Side-chain changes in a minibinder directed at an Erythrobacteraceae SH3 domain-containing protein

A glutamate stands out from one strand of the target, an SH3 domain-containing protein from Erythrobacteraceae, placing a negative charge beside a patch of leucine and valine side chains. A 63-residue minibinder is modeled against this surface, and each candidate below is compared with the parent, meaning the best design up to that point. All structures and shifts in binding are computed predictions, and none has been checked by measurement.

Target sequence: MSRQLSTFIALPALSLLAMPAQAQDDQNPYAVCAQMEDDAARLACFDSTYAEQVVVIAEHEERVATEREEIFGFRERDDEIERAAAEEAAVSATVSEVLRGNRRSQVFLLDNGQLWREIDGSTLRNRVREGWQATVTRHWSGAYEMRFEGRSGYLRVARLR

Starting binder sequence: DPRDHDPAANAELDRSPDFRRFGRELLETLKGNGWEIDDGDPESASFQAFMKLARRWFRIWNR

Folding the sequences together gives this model.
């Protein structure tokens, strides 16, 4: 088995060089500033880098909040369970519409655009009405519970969309 | 949304291709989860309730 071309394909070192400029958001952005010998240049570098990082951090926090909202309520997403360890997240919204199903199950449209369905295990016996103020929380067991302002009990729910 | 109570706005939305696709997908989802919706009878209570929810939801997303 002859691989004589492999020796010249050892030039794949060019392939390794093809990825030098992947900016790393997790790299220490202050490292180049710390190497400057001139005090004024070093201070300016730190100041401008800090101003830049304030924006980067704010954008990251916005993305995390958006991702958290997108995955809230979907029970069988193992990747999302790792984020639930930070979890005291709740969603509050007004009930915009209720669709009644057979066997007392209900579908709720919230005014935040989320669609939820009732599942087994609810303790609230009243019919939910448009205009009620709902809060959905994740129980430590992984279940989601919807509670309504001024009412005792809850609905056990799962997110449809 | 005040358009939820405007028959002309609802009729215009019902003709929208984007809304019709959205509504078809939602209807399939609800039926697959056991909801009985009589979409063969446009005047049925179940279909009218479904359409009311679908219009409100679509308008929340502005499409």
């Amino acid at each position: 088995m002859s691989r004589q071309l492999s020796t010249f394909i050892a030039l794949p070192a060019l392939s390794l060089l093809a990825m030098p400029a992947q900016a790393q958001d997790d790299q220490n952005p202050y490292a180049v500033c710390a190497q400057m010998e001139d005090d004024a240049a070093r201070l300016a570098c730190f100041d401008s880098t800090y101003a830049e990082q304030v924006v980067v951090i704010a954008e990251h926090e916005e993305r995390v909040a958006t991702e958290r909202e997108e995955i809230f309520g979907f029970r069988e997403r193992d990747d999302e369970i790792e984020r639930a360890a930070a979890e005291e997240a709740a969603v509050s919204a007004t009930v915009s519409e209720v669709l009644r199903g057979n066997r007392r199950s209900q579908v709720f449209l919230l005014d935040n655009g989320q669609l939820w369905r009732e599942i087994d295990g609810s303790t609230l016996r009243n019919r939910v009405r448009e205009g009620w103020q709902a809060t959905v929380t994740r129980h430590w067991s992984g279940a989601y519970e919807m509670r309504f302002e001024g009412r005792s009990g809850y609905l056990r729910v799962a997110r449809l969309r | 949304d005040p358009r939820d109570h405007d028959p002309a706005a609802n009729a215009e939305l019902d003709r929208s291709p984007d809304f019709r696709r959205f509504g078809r997908e939602l209807l399939e989802t609800l039926k697959g989860n056991g909801w009985e919706i009589d979409d063969g009878d446009p005047e049925s209570a179940s279909f009218q309730a479904f359409m009311k929810l679908a219009r409100r939801w679509f308008r929340i997303w502005n499409r």

In the starting model, Lys52, Leu53 and Arg56 of binder helix 3 gather around that glutamate, target Glu97. Farther along the helix, Trp57, Ile60 and Trp61 cover the region around target Leu109 and Gly113. A binder loop lays Trp35 across target Leu99, Gly101 and Ser105 through Val107, and sets Glu36 against target Asn102.

Predicted binding by the R56T variant resembles that of the parent. Binder Arg56 forms salt bridges with target Glu97 and Glu130 and a hydrogen bond to the Ser96 backbone. The shorter threonine instead hydrogen-bonds to Glu97 and rests against it and Leu109. Binder Lys52 takes over the pairing with Glu130, which may help offset the loss. The change is not kept.

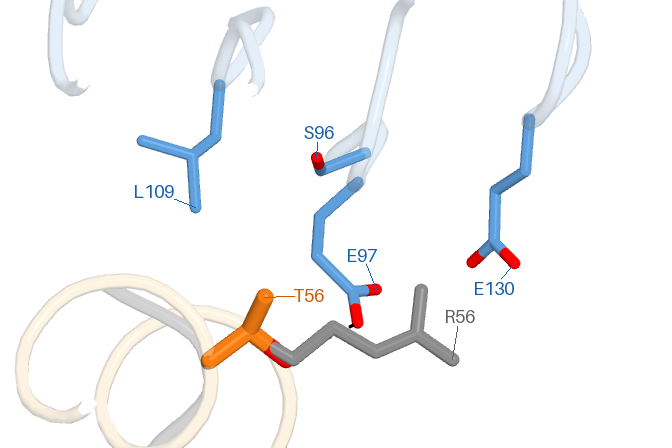
R56T is shown with target Ser96, Glu97, Leu109 and Glu130, with the old side chain in gray, the new one in orange and target residues in blue. Here and below, any dashes link polar atoms that lie close in one sampled model; the text goes by what most predictions agree on, which may be fewer bonds.

When L53V is modeled, the complex is strongly destabilized. Binder Leu53 lies against target Glu97, Leu109 and Leu115, whereas the variant cannot be placed reliably. Valine is shorter and less favorable in a helix, and either property could be responsible.

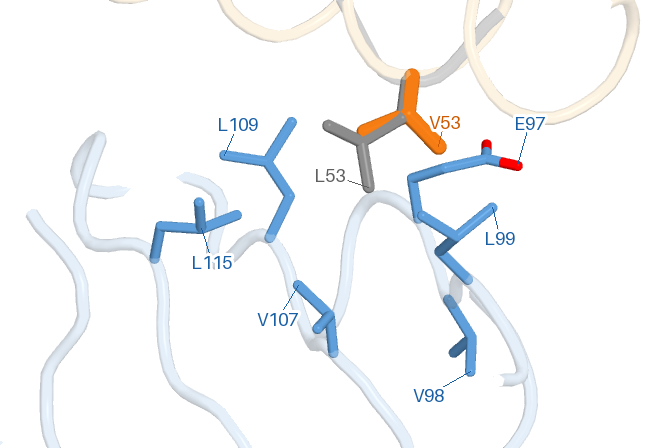
L53V is overlaid on the parent's pose, with target Glu97, Leu109 and Leu115 among the residues drawn.

A49Y in the binder is expected to lower affinity sharply. Ala49, in helix 3, only grazes target Leu99, and no dependable arrangement emerges with tyrosine. The space may be too tight for an aromatic ring.

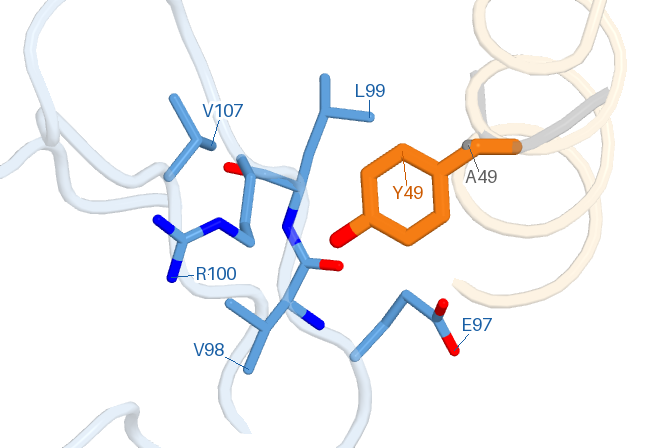
A49Y is overlaid on the parent's pose near target Glu97 through Arg100 and Val107.

Under K52Y, the computed affinity moves steeply downward. Binder Lys52 leans on target Glu97, and tyrosine replaces its flexible, positive side chain with a rigid, neutral ring. The variant has no well-defined bound position, so its contacts cannot explain the drop.

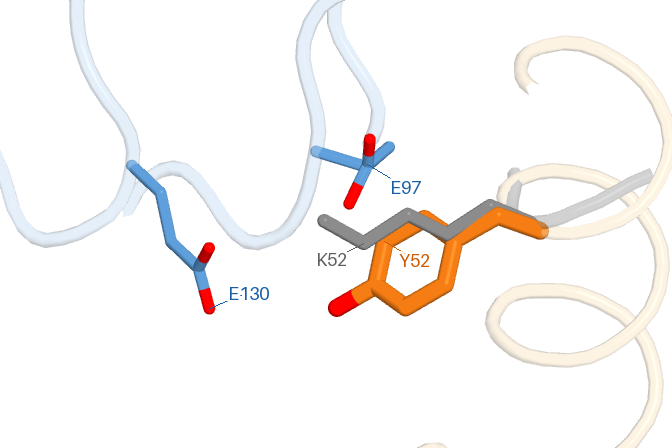
K52Y is overlaid on the parent's pose beside target Glu97 and Glu130.

Adding W61R to the binder is predicted to make binding tighter. Trp61 touches target Gly113 and hydrogen-bonds to its backbone, while the arginine holds no lasting contact in this model. Elsewhere, binder Arg56 gains packing against target Glu97. The contacts do not clearly account for the gain, although a polar residue may suit the end of this helix. W61R is carried forward.

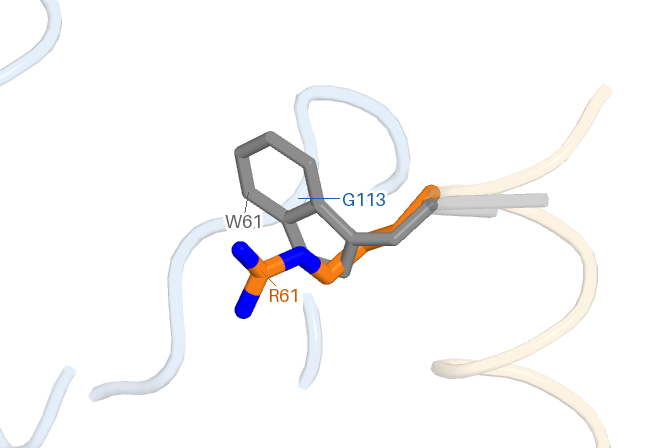
W61R is shown with target Gly113.

Modeled binding by the W57A variant surpasses that of the parent. Binder Trp57 spans target Leu109, Gly113, Leu115 and Arg161 and hydrogen-bonds to the Gly113 backbone; alanine retains only the Leu109 contact. In binder helix 2, Leu30 now meets target Val107 and Asn33 meets Leu160, suggesting that removal of the bulky ring lets the binder settle differently. The gain comes even though binder Thr29 loses its hydrogen bond to target Arg161 and binder Arg61 approaches that same positive residue. W57A joins W61R in the parent.

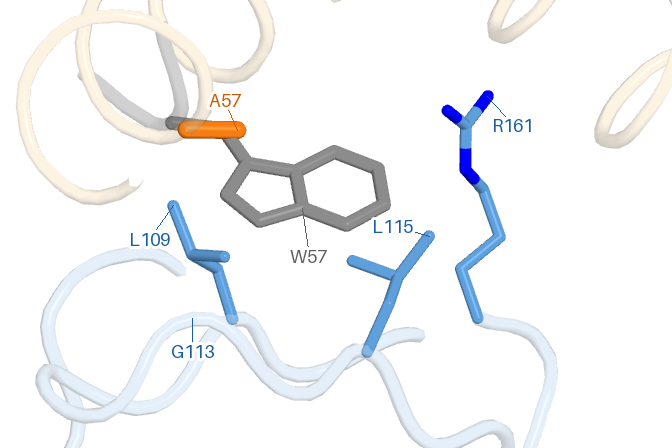
W57A is shown with target Leu109, Gly113, Leu115 and Arg161.

When L53H is modeled, the complex is greatly destabilized. The leucine's contacts with target Glu97, Leu109 and Leu115 give way to an uncertain placement of the binder. A polar imidazole is probably a poor partner for the target leucines.

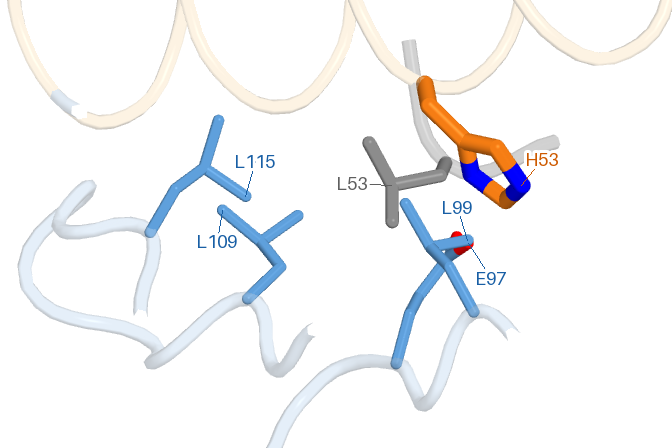
L53H is shown with target Glu97, Leu99, Leu109 and Leu115.

L26F in the binder is expected to lower affinity. Leu26, in helix 2, just brushes target Leu115 and Arg161, and phenylalanine presses against both. Binder Thr29 also regains its hydrogen bond to Arg161, and binder Leu53 reaches target Leu99. These added contacts leave the decline unexplained and show that a more extensive interface need not be a better one.

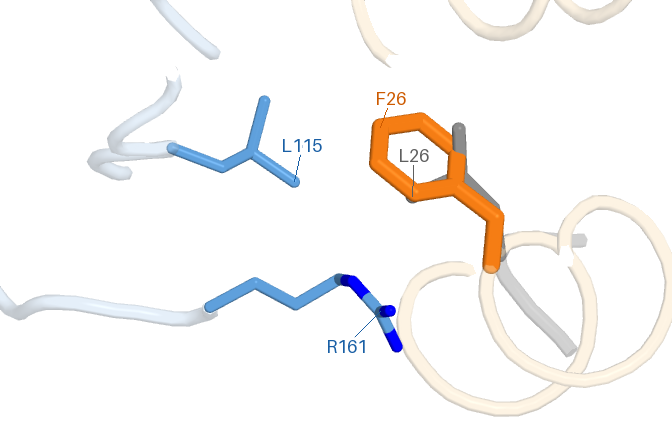
L26F is shown with target Leu115 and Arg161.

Under R56N, the predicted affinity moves downward. Asparagine touches and hydrogen-bonds to target Glu97 but gives up the arginine's salt bridges and its bond to the Ser96 backbone. Binder Lys52 again pairs with target Glu130. Unlike threonine, asparagine does not pack against target Leu109, which may explain the difference, though the two changes are made in different parents.

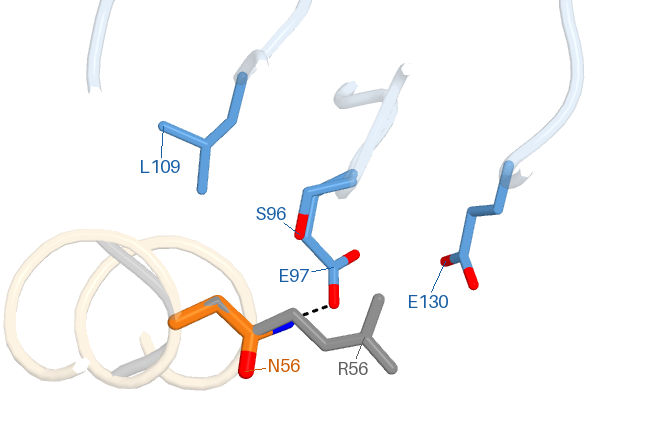
R56N is shown with target Ser96, Glu97, Leu109 and Glu130.

Adding W35D should leave predicted binding about the same. The loop tryptophan covers target Leu99, Gly101, Ser105, Gln106, Val107 and Arg117, whereas aspartate only skims Ser105 and Val107. The contacts do not reveal why so much packing can be lost at so little cost. The parent retains Trp35.

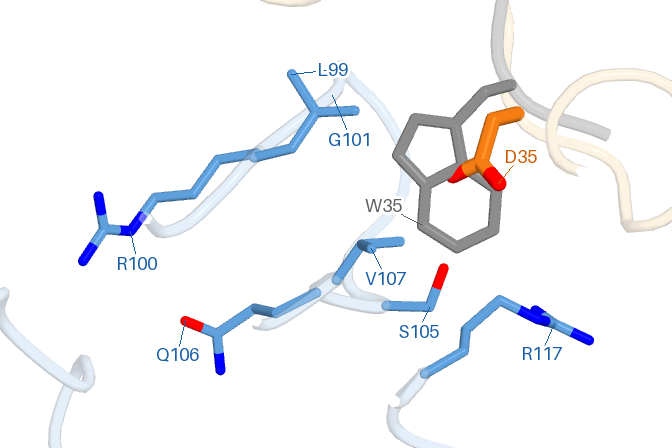
W35D is shown with target Leu99 through Gly101, Ser105 through Val107, and Arg117.

Computed binding by the R56F variant trails far behind that of the parent. Phenylalanine cannot reproduce the arginine's polar bonds to target Ser96, Glu97 and Glu130, and no trustworthy complex results. A large nonpolar ring seems ill suited to this acidic corner.

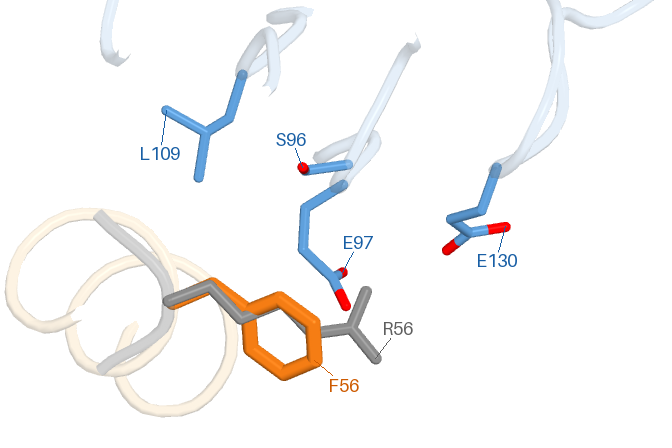
R56F is shown with target Ser96, Glu97, Leu109 and Glu130.

When L30F is modeled, the stability of the complex is essentially unaffected. Binder Leu30 sits on target Leu99 and Val107, and phenylalanine extends this contact to Leu160. Neighbors in helix 2 also gain contacts, including a salt bridge from binder Glu25 to target Arg161, while binder Trp35 leaves target Arg117. The ring appears to fit without adding any benefit, and Leu30 stays.

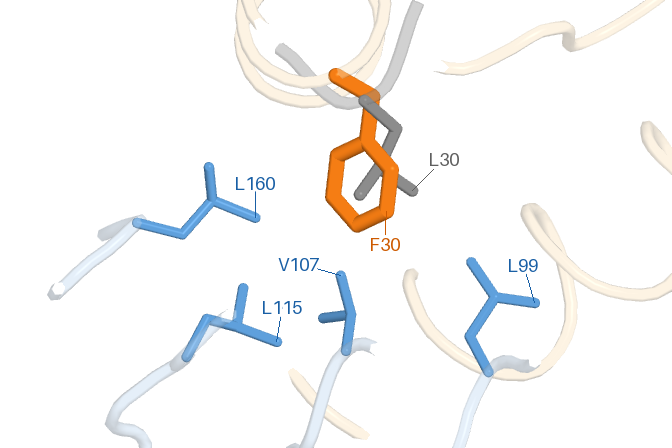
L30F is shown with target Leu99, Val107, Leu115 and Leu160.

K52Y, now in the parent carrying W57A and W61R, is expected to leave affinity intact. Tyrosine still rests on target Glu97 but lacks the salt bridge that lysine makes in this parent. Binder Glu25 and Thr29 gain hydrogen bonds to target Arg161 and binder Leu26 meets target Leu115, while binder Leu30, Asn33 and Trp35 lose some packing. The contrast with the earlier K52Y candidate suggests that the effect depends on the surrounding sequence. Lys52 is retained.

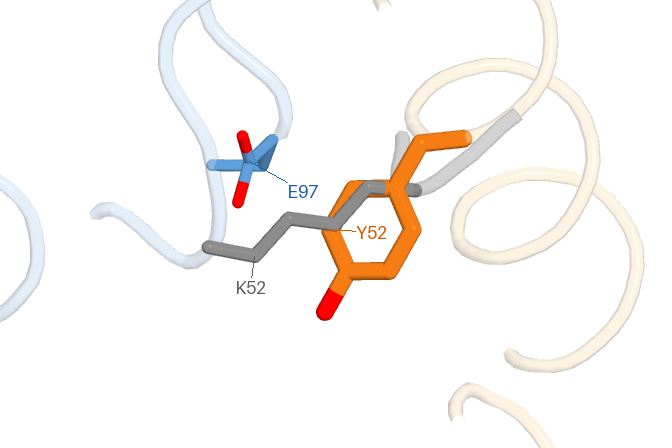
K52Y is shown with target Glu97.

Under R56W, the modeled affinity falls steeply. The arginine's pairing with target Glu97 and Glu130 is no longer possible, and the binder finds no convincing position. Since threonine is tolerated here in the starting design, aromatic bulk probably matters beyond the loss of charge.

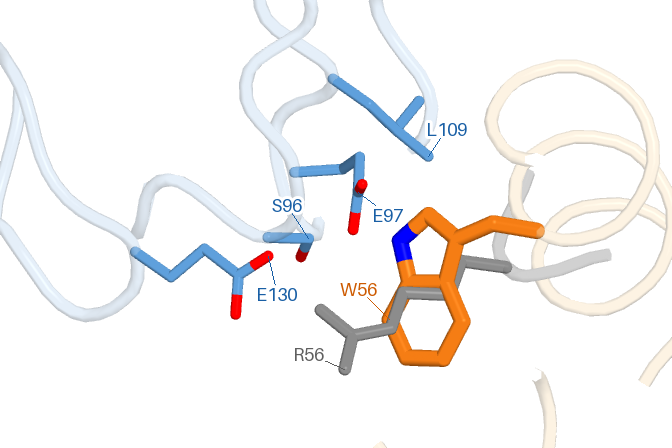
R56W is shown with target Ser96, Glu97, Leu109 and Glu130.

Adding N33Y to the binder is predicted to make binding much tighter. Asn33, in helix 2, hydrogen-bonds to target Arg117 and touches Leu160; tyrosine loses the hydrogen bond and packs against both. An aromatic face can associate with a guanidinium group as well as with a leucine, which plausibly underlies the gain. Binder Glu25, through its backbone, and Thr29 also gain hydrogen bonds to target Arg161, and binder Leu26 meets target Leu115. Binder Leu30, Trp35 and Leu53 release target Val107, Arg117 and Leu109, respectively. N33Y is carried forward.

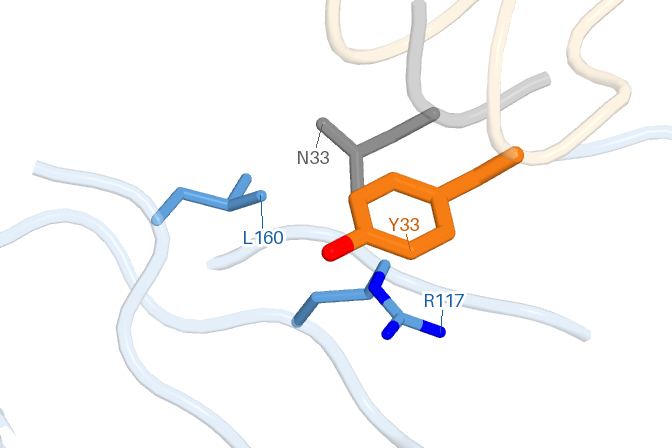
N33Y is shown with target Arg117 and Leu160.

Predicted binding by the L53F variant resembles that of the new parent. Binder Leu53 now contacts target Glu97 and Leu115, and phenylalanine adds Val98, Leu99, Val107, Phe108 and Leu109. Losses elsewhere may cancel this wider reach: binder Glu36 gives up its hydrogen bond to target Asn102, and binder Lys52 and Ala57 lose packing against target Glu97 and Leu115, respectively. The leucine remains.

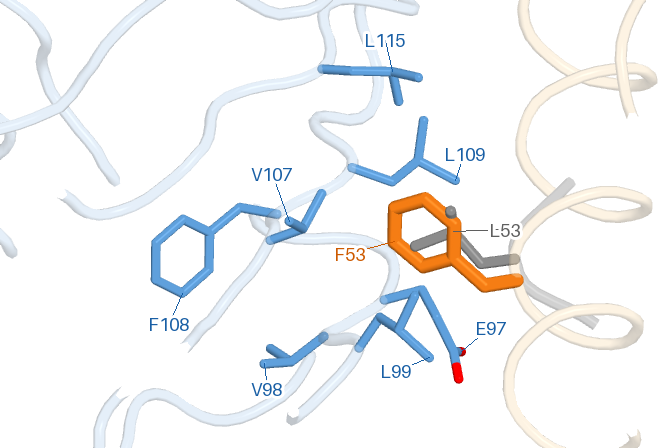
L53F is shown with target Glu97 through Leu99, Val107 through Leu109, and Leu115.

When L53E is modeled, the complex is severely destabilized. No reliable interface replaces the one in which leucine meets target Glu97 and Leu115. A carboxylate here would likely be both shielded from water and repelled by Glu97.

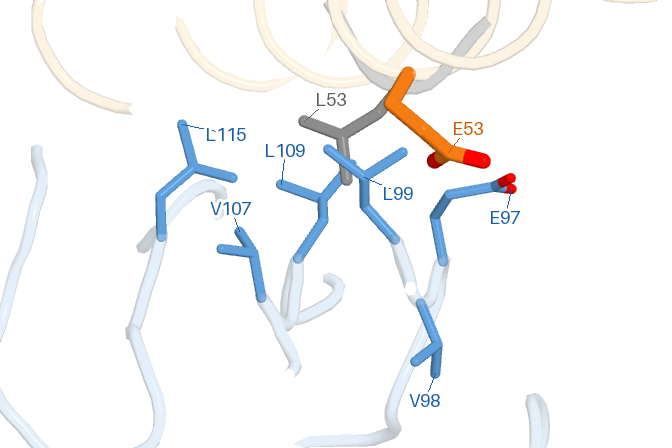
L53E is overlaid on the parent's pose, with target Glu97, Leu109 and Leu115 among the residues drawn.

L26I in the binder is expected to leave affinity about where it is. The side chain trades contact with target Leu115 for contact with Arg161, while binder Thr29 replaces Tyr33 against target Leu160. The exchanges appear to balance, and the change is not adopted.

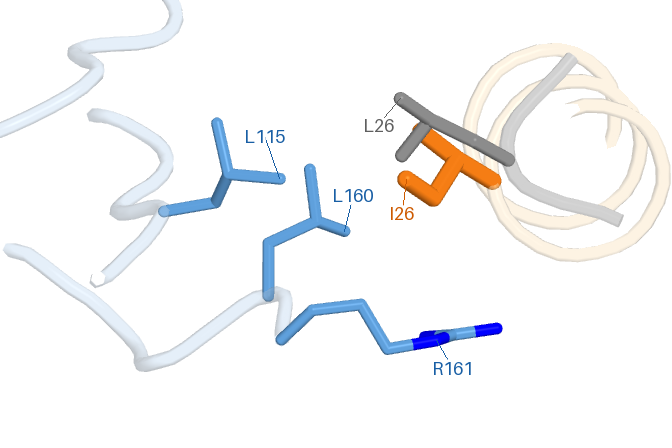
L26I is shown with target Leu115, Leu160 and Arg161.

Under L53D, the computed affinity moves far downward. The variant's placement is too uncertain to assign contacts. Aspartate presumably brings the same unfavorable charge as glutamate near target Glu97, while offering little to replace the leucine's nonpolar contact with Leu115.

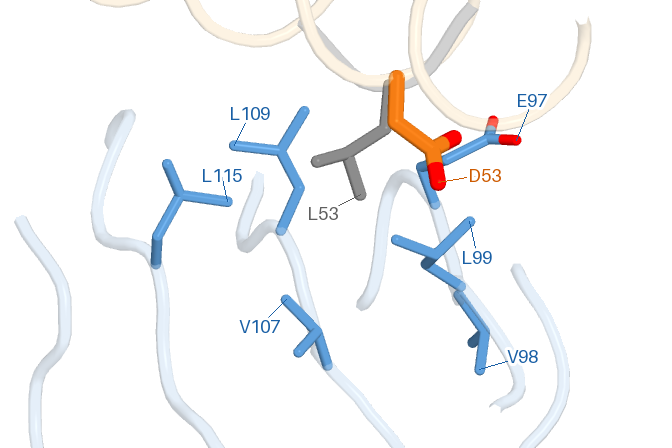
L53D is overlaid on the parent's pose, with target Glu97, Leu109 and Leu115 among the residues drawn.

The best design in the series carries N33Y, W57A and W61R. Its predicted binding is far stronger than that of the starting design, and its interface is modeled with confidence.

Final binder sequence: DPRDHDPAANAELDRSPDFRRFGRELLETLKGYGWEIDDGDPESASFQAFMKLARRAFRIRNR

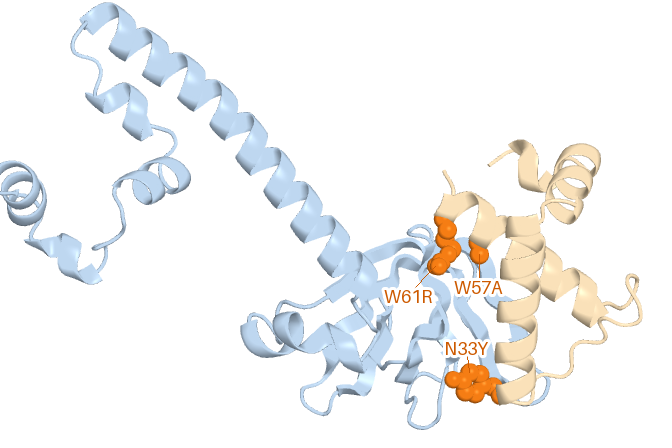
The whole final complex is shown with the target in pale blue, the binder in pale orange and the side chains that differ from the start as orange spheres.

The predictions favor a binder whose helix 3 matches both the nonpolar and the acidic parts of this site. Position 53 calls for a sizable hydrophobic side chain, leucine or phenylalanine, against target Glu97 and Leu115. Position 56 is well served by arginine paired with target Glu97 and Glu130, with threonine comparable in the starting design. Alanine at 57 and arginine at 61 are each preferred to tryptophan; in the final model, Arg61 hydrogen-bonds to the backbone of target Gly113 and Arg161 despite the nearby positive charge of Arg159. On helix 2, tyrosine at 33, facing target Arg117 and Leu160, gives the largest predicted gain.

The predictions argue against valine, histidine or an acidic residue at binder position 53, asparagine or an aromatic ring at 56, tyrosine at 49 and phenylalanine at 26. Lysine is the safer choice at 52, where tolerance of tyrosine depends on the parent. Isoleucine at 26, phenylalanine at 30 and aspartate at 35 are accommodated without a predicted benefit.